Student: How does a binder grip an exposed β-strand, where the backbone needs hydrogen-bond partners and the side chains mix grease with charge? That is the problem on this ASCH domain-containing protein.

The target sequence is MKFTAMKILTLIIKQKWFDAILSGEKTVETREVRPTNTKYISYRDNNTGKVYKKDSDVPESAWDSEKGVDTVINHYDAIQFWVGYEKNRPGALVEVKGVELVDVCDEETKEPIVYEHNGNEYTMTEIDYHLGKVIEKMNC

The starting design, a 68-residue minibinder, is MRFWVRVDNRLAQIEADDEDDAEAQMEARAERYARERGRPVRAQLWDEDDPDGPGEELYVYNDDDPPR

Tutor: All structures and binding outcomes here are computed predictions, not measurements. The binder lays its fourth strand alongside the target's, so that binder Glu57, Tyr59, Tyr61 and, in the following loop, Asp63 pair backbones with target Ile8, Met6, Thr4 and Lys2. The binder's helix rests against target Met1, Phe3 and Ala5.

Student: What does Y61H/D64G do? Binder Tyr61 lies against target Thr4, while Asp64 has no steady partner.

Tutor: The mutant is predicted to bind worse than the start. It cannot be placed reliably on the target, so a loss of tyrosine packing is only a possible cause.

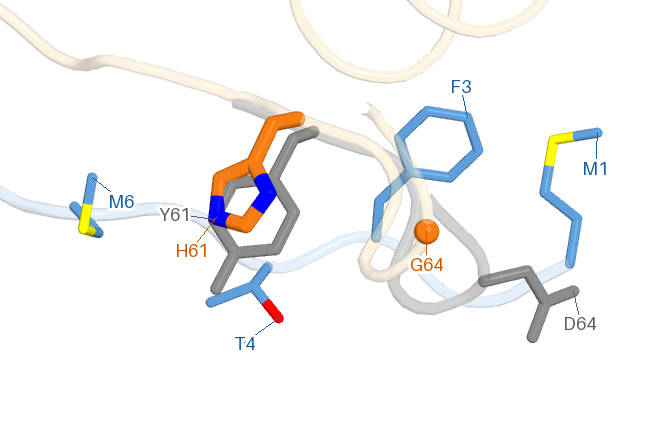
Y61H/D64G near target Met1, Phe3, Thr4 and Met6, with old side chains gray, new ones orange and target residues blue. In every panel, a dashed line is a polar contact in that particular model; only those that persist from model to model count as bonds in the text.

Student: And V60N/R68P? Binder Val60 touches target Phe3 and Ala5, and Arg68 grazes target Ile135.

Tutor: Predicted affinity falls, and the binding mode is uncertain. A polar amide may suit those nonpolar neighbours poorly, though the proline could also contribute.

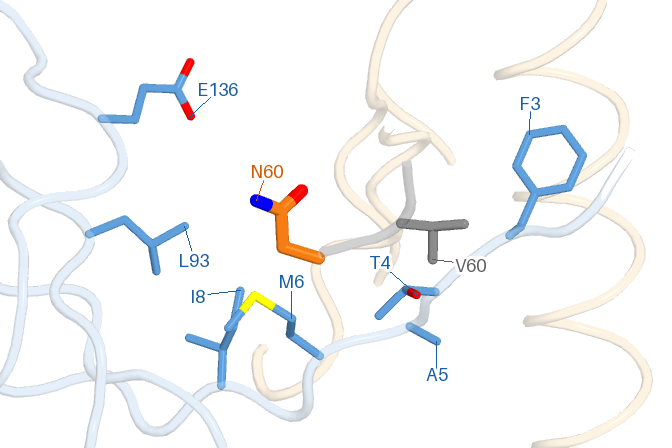
V60N laid onto the earlier pose, with target residues including Phe3 and Ala5.

Student: In A34L/Y59T, binder Ala34 meets target Phe3, while Tyr59 covers target Met6, Ile8 and Leu93 and hydrogen-bonds to Glu136. What happens?

Tutor: The predicted effect is negative, with no dependable placement. Threonine favors strands but is probably too short to cover that patch.

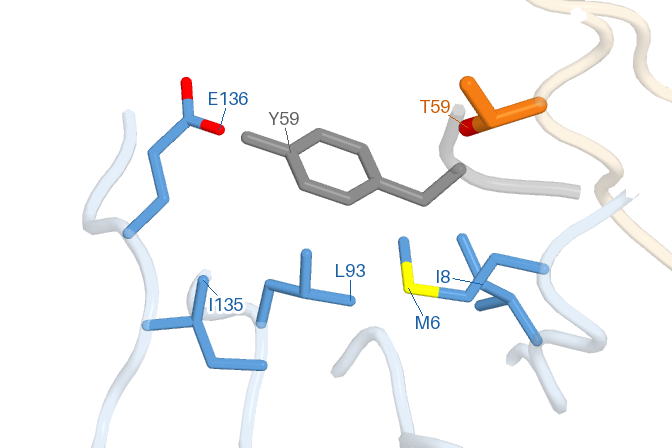
Y59T beside target Met6, Ile8, Leu93, Ile135 and Glu136.

Student: What about E27V/P67E? Glu27 in the binder's helix touches target Ala5, and Pro67 in its tail rests on target Ile135.

Tutor: This is a poorer predicted binder, and its contacts are unresolved. Glutamate may be a worse neighbour for isoleucine than the proline ring, and valine tends to disfavor helices.

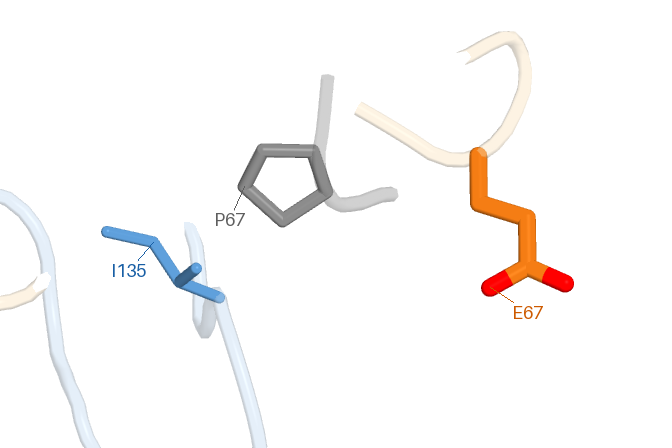
P67E laid onto the earlier pose, beside target Ile135.

Student: E31Y/V60S changes two binder residues that lie against target Phe3. How does it fare?

Tutor: It is predicted to bind worse, so the start remains the best design so far. No clear pose emerges, but both polar replacements of binder Val60 occur in poorer mutants, suggesting a preference for nonpolar character there.

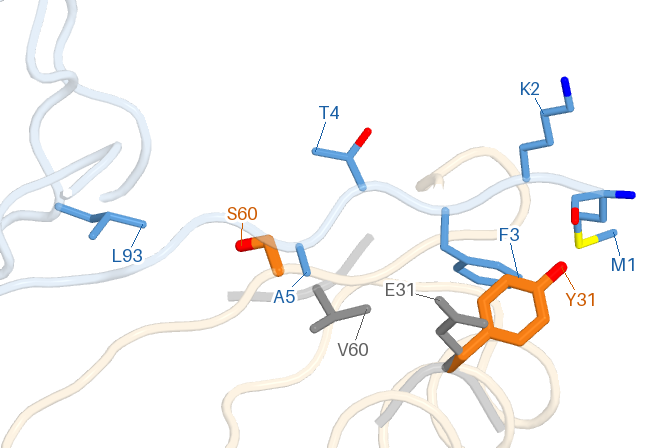
E31Y/V60S laid onto the earlier pose, with target residues including Met1, Phe3 and Ala5.

Student: And R35M/Y59V? Binder Arg35 lies across target Met1 and Phe3, and Tyr59 covers the patch around target Leu93.

Tutor: Predicted affinity falls, leaving the geometry in doubt. Like threonine, valine lacks tyrosine's reach, which may matter, although the loss of arginine cannot be separated out.

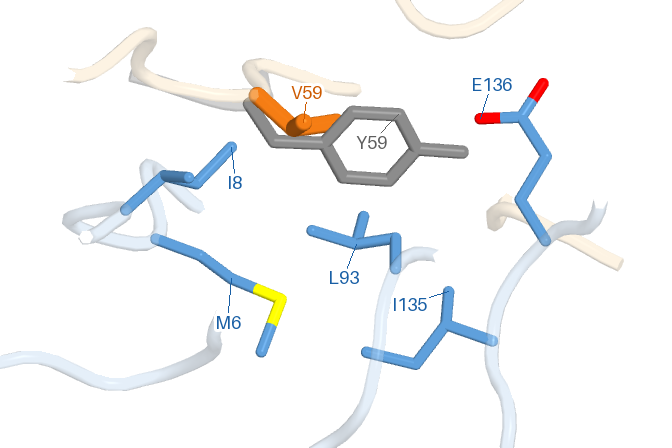
Y59V laid onto the earlier pose, near target Met6, Ile8, Leu93 and Glu136.

Student: What of P54E/E56V? Neither Pro54, in a binder loop, nor Glu56, in the fourth strand, has a steady target contact.

Tutor: The mutant is predicted to bind far better and becomes the best design so far, so both substitutions are carried forward. Binder Glu54 now lies against target Lys39, and Val56 against target Lys7. Glutamate plausibly complements one lysine's charge, while valine supports the strand and meets the other's hydrocarbon stem. Neither can take sole credit.

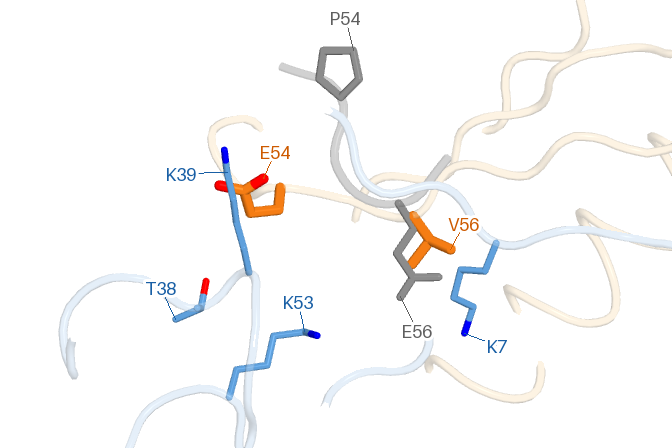
P54E/E56V with target Lys7, Thr38, Lys39 and Lys53.

Student: From there, what does E54K/L58K do? Binder Glu54 touches target Lys39, and Leu58 touches target Lys7.

Tutor: The predicted effect is strongly negative, with no trustworthy pose. Each substitution would put a positive charge near a target lysine, so repulsion is a reasonable guess.

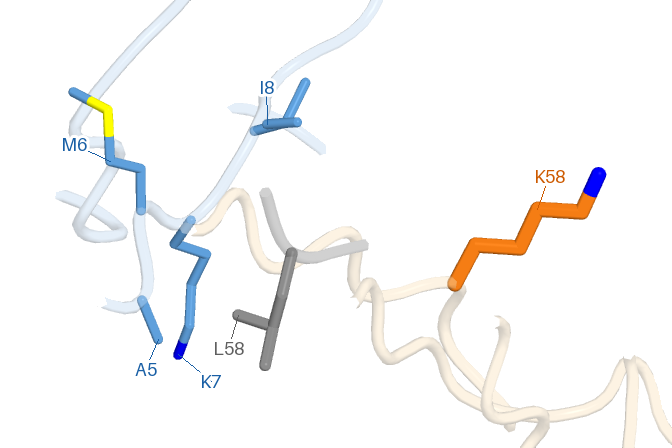
L58K laid onto the earlier pose, with target Ala5, Met6, Lys7 and Ile8.

Student: E54D/N62Y shortens the acid beside target Lys39 and replaces binder Asn62, which meets target Met1 and Phe3. What follows?

Tutor: Predicted affinity falls steeply, and the new contacts cannot be read. Aspartate may not reach far enough, or tyrosine may crowd the start of the target chain.

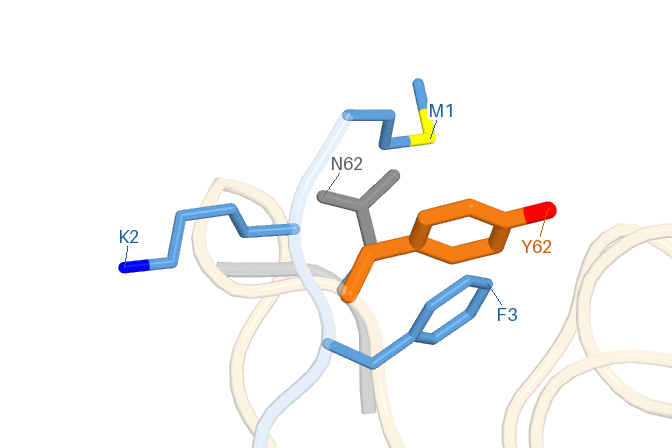
N62Y near target Met1, Lys2 and Phe3.

Student: And E54Q/Y59K, changing the binder's contacts with target Lys39 and with the patch around target Leu93 and Glu136?

Tutor: It is a far poorer predicted binder, with no settled position. Glutamine gives up the negative charge and lysine the aromatic ring, and either loss could be responsible.

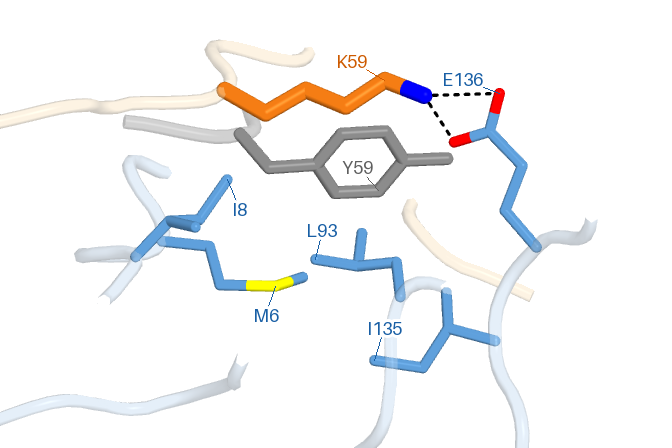
Y59K with target Met6, Ile8, Leu93, Ile135 and Glu136.

Student: How about V56E/D64N? Binder Val56 rests on target Lys7, and Asp64 makes no lasting contact.

Tutor: This mutant is predicted to bind far worse and has no reliable pose. It restores the original Glu56, which suggests that valine's packing or strand preference matters more than an opposite charge near target Lys7. D64N keeps that from being a clean test.

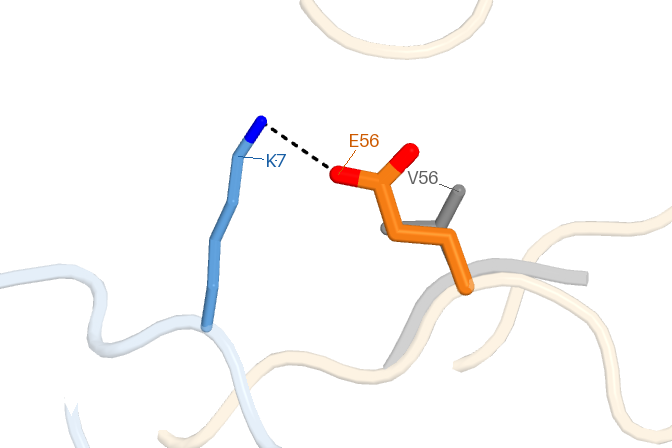
V56E beside target Lys7.

Student: What does E27I/L58Y do? Binder Glu27 touches target Ala5, and Leu58 touches target Lys7.

Tutor: Predicted affinity rises greatly, and both substitutions join the best design so far. Binder Tyr58 spreads over target Ala5, Met6 and Lys7, while Ile27 only brushes Ala5. The broad ring may cover the strand better, though the isoleucine could also help. The gain comes even though binder Ala34 and Val60 lose their packing with target Phe3, and Tyr61 with target Met6.

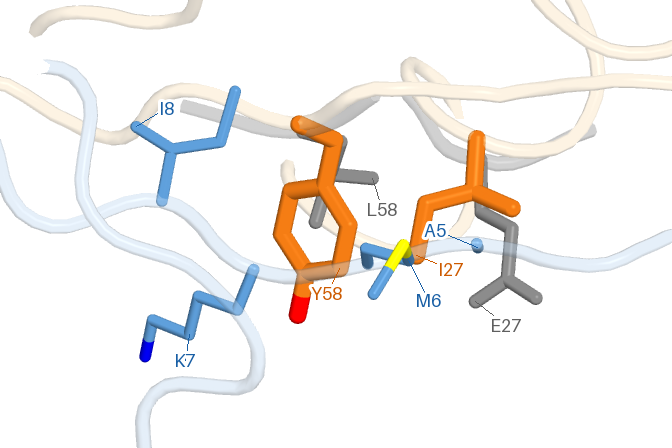
E27I/L58Y with target Ala5, Met6, Lys7 and Ile8.

Student: And Y59K/Y61K? These binder tyrosines cover the target's Leu93 patch and Thr4, respectively.

Tutor: The predicted effect is strongly negative. Both lysines keep their backbone pairing, and binder Lys59 forms a salt bridge with target Glu136. However, the packing at both positions disappears, as does that of binder Pro67 with target Ile135. A charge pair apparently cannot replace the buried surface.

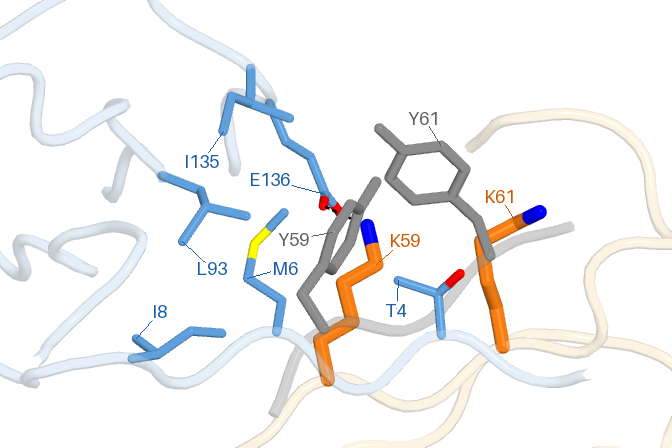
Y59K/Y61K near target Thr4, Met6, Ile8, Leu93 and Glu136.

Student: What about Y61S/P67Y, where binder Tyr61 lies on target Thr4 and Pro67 on target Ile135?

Tutor: It is predicted to bind far worse. Binder Ser61 keeps only the backbone pairing, and Tyr67 merely skims target Glu95, Lys133 and Ile135. The lost packing probably outweighs contacts regained elsewhere with target Phe3 and Ala5.

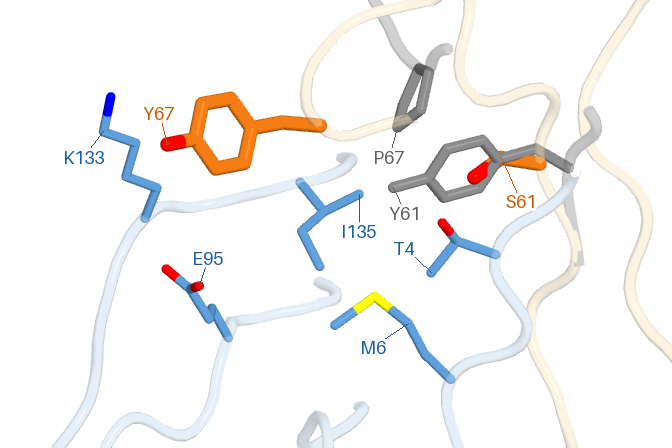
Y61S/P67Y with target Thr4, Met6, Glu95, Lys133 and Ile135.

Student: E19S/R29L changes the binder's helix, where Glu19 forms a salt bridge with target Lys53 and Arg29 has no steady target partner. How does it compare?

Tutor: It is a better predicted binder and becomes the best design so far. Neither new residue contacts the target consistently, so the interface does not explain the gain. That salt bridge appears dispensable.

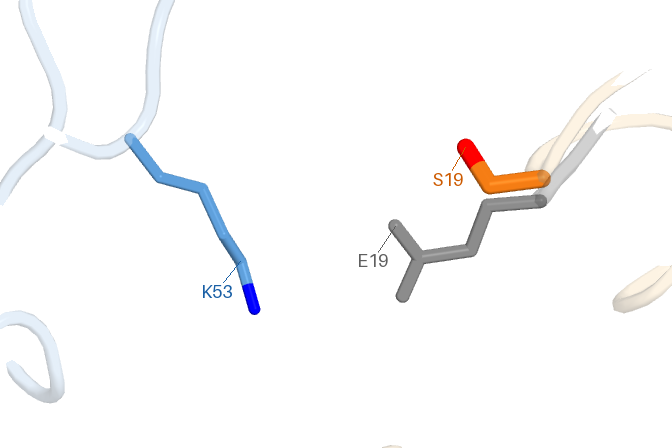
E19S with target Lys53.

Student: And A34S/Y61M? Binder Ala34 now only grazes target Phe3, while Tyr61 still rests on target Thr4.

Tutor: Predicted affinity falls sharply. Binder Ser34 meets target Phe3, but Met61 retains only backbone pairing, and Asp63 loses its hydrogen bond to the backbone of target Thr4. A flexible nonpolar chain may not hold this end of the strand as tyrosine does.

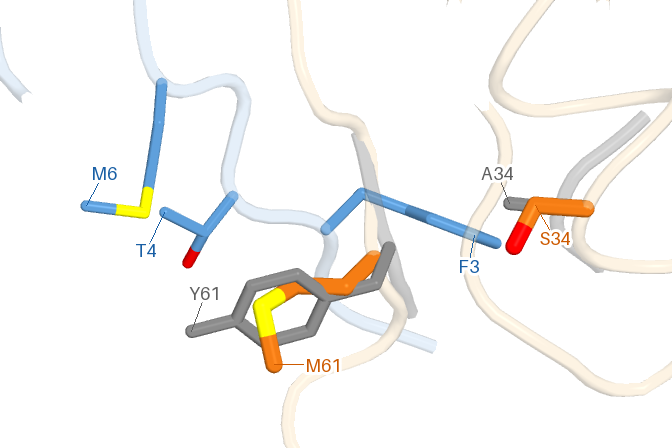
A34S/Y61M near target Phe3, Thr4 and Met6.

Student: What does E31Q/R42E do? Binder Glu31 touches target Phe3. Arg42, in the binder's third strand, lies on target Ile8, hydrogen-bonds to Gln80 and forms a salt bridge with Glu136.

Tutor: The mutant is a far poorer predicted binder, and its placement is uncertain. The charge reversal would set an acid against target Glu136, a likely cause, although E31Q may contribute.

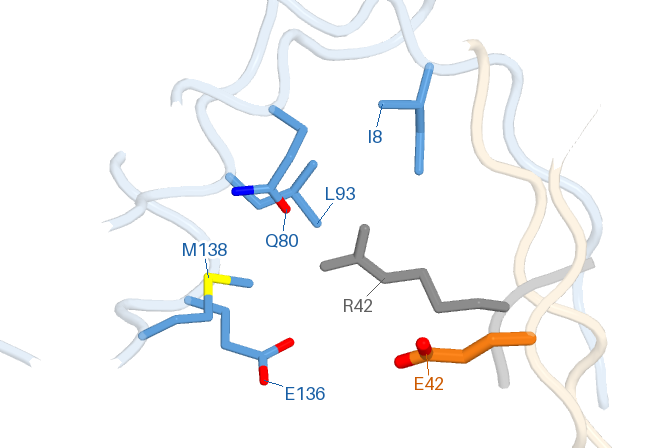
R42E with target Ile8, Gln80, Leu93, Glu136 and Met138.

Student: And E31R/Y61F, changing the binder residues against target Phe3 and Thr4?

Tutor: It is predicted to bind far worse. Binder Arg31 touches target Thr4, while Phe61 keeps its backbone pairing but leans on target Met6. Binder Arg35 loses target Met1 and Phe3, and Tyr58 loses target Met6, despite some new contacts elsewhere. Either the missing hydroxyl or the added arginine could drive this rearrangement.

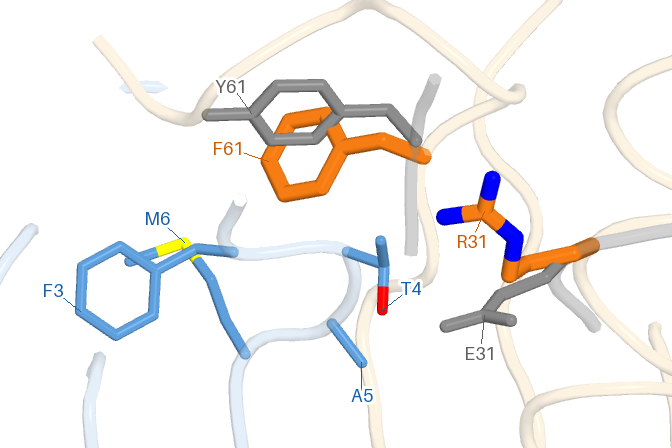
E31R/Y61F with target Phe3, Thr4, Ala5 and Met6.

Student: Which design is best overall?

Tutor: The one carrying E19S/E27I/R29L/P54E/E56V/L58Y. It is predicted to bind far better than the start, with a confidently modelled interface.

Its sequence is MRFWVRVDNRLAQIEADDSDDAEAQMIALAERYARERGRPVRAQLWDEDDPDGEGVEYYVYNDDDPPR

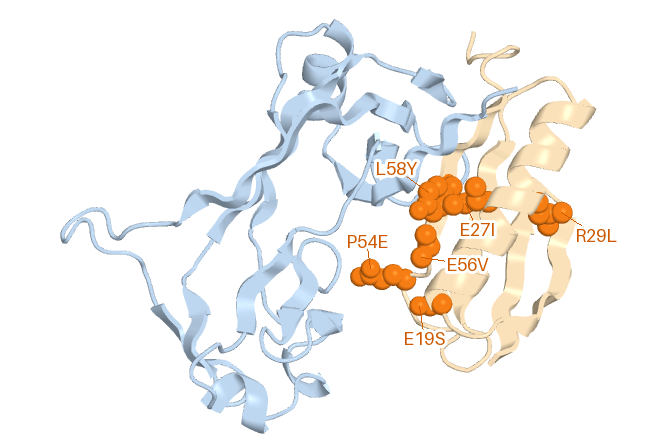
The final complex, with the target pale blue, the binder pale orange and side chains that differ from the start as orange spheres.

Student: So what does this target want from a binder?

Tutor: The predictions favor a strand paired with the target backbone from Lys2 to Ile8, through binder positions 57, 59, 61 and 63. Side-chain preferences are inferences, since every substitution comes with a partner. On the binder, they point to valine at 56 against target Lys7, tyrosine at 58 across target Ala5 to Lys7, tyrosine at 59 over the nonpolar patch and reaching target Glu136, a nonpolar residue at 60 by target Ala5, and tyrosine at 61 on target Thr4.

Around that strand, they favor binder Arg42 facing target Gln80 and Glu136, binder Glu54 hydrogen-bonding to target Thr38 beside Lys39, binder Glu31 and Arg35 covering target Phe3, and binder Pro67 on target Ile135. They disfavor like charges facing each other, polar replacements for the two valines, and exchanging the tyrosines at 59 and 61, even when the backbone pairing survives.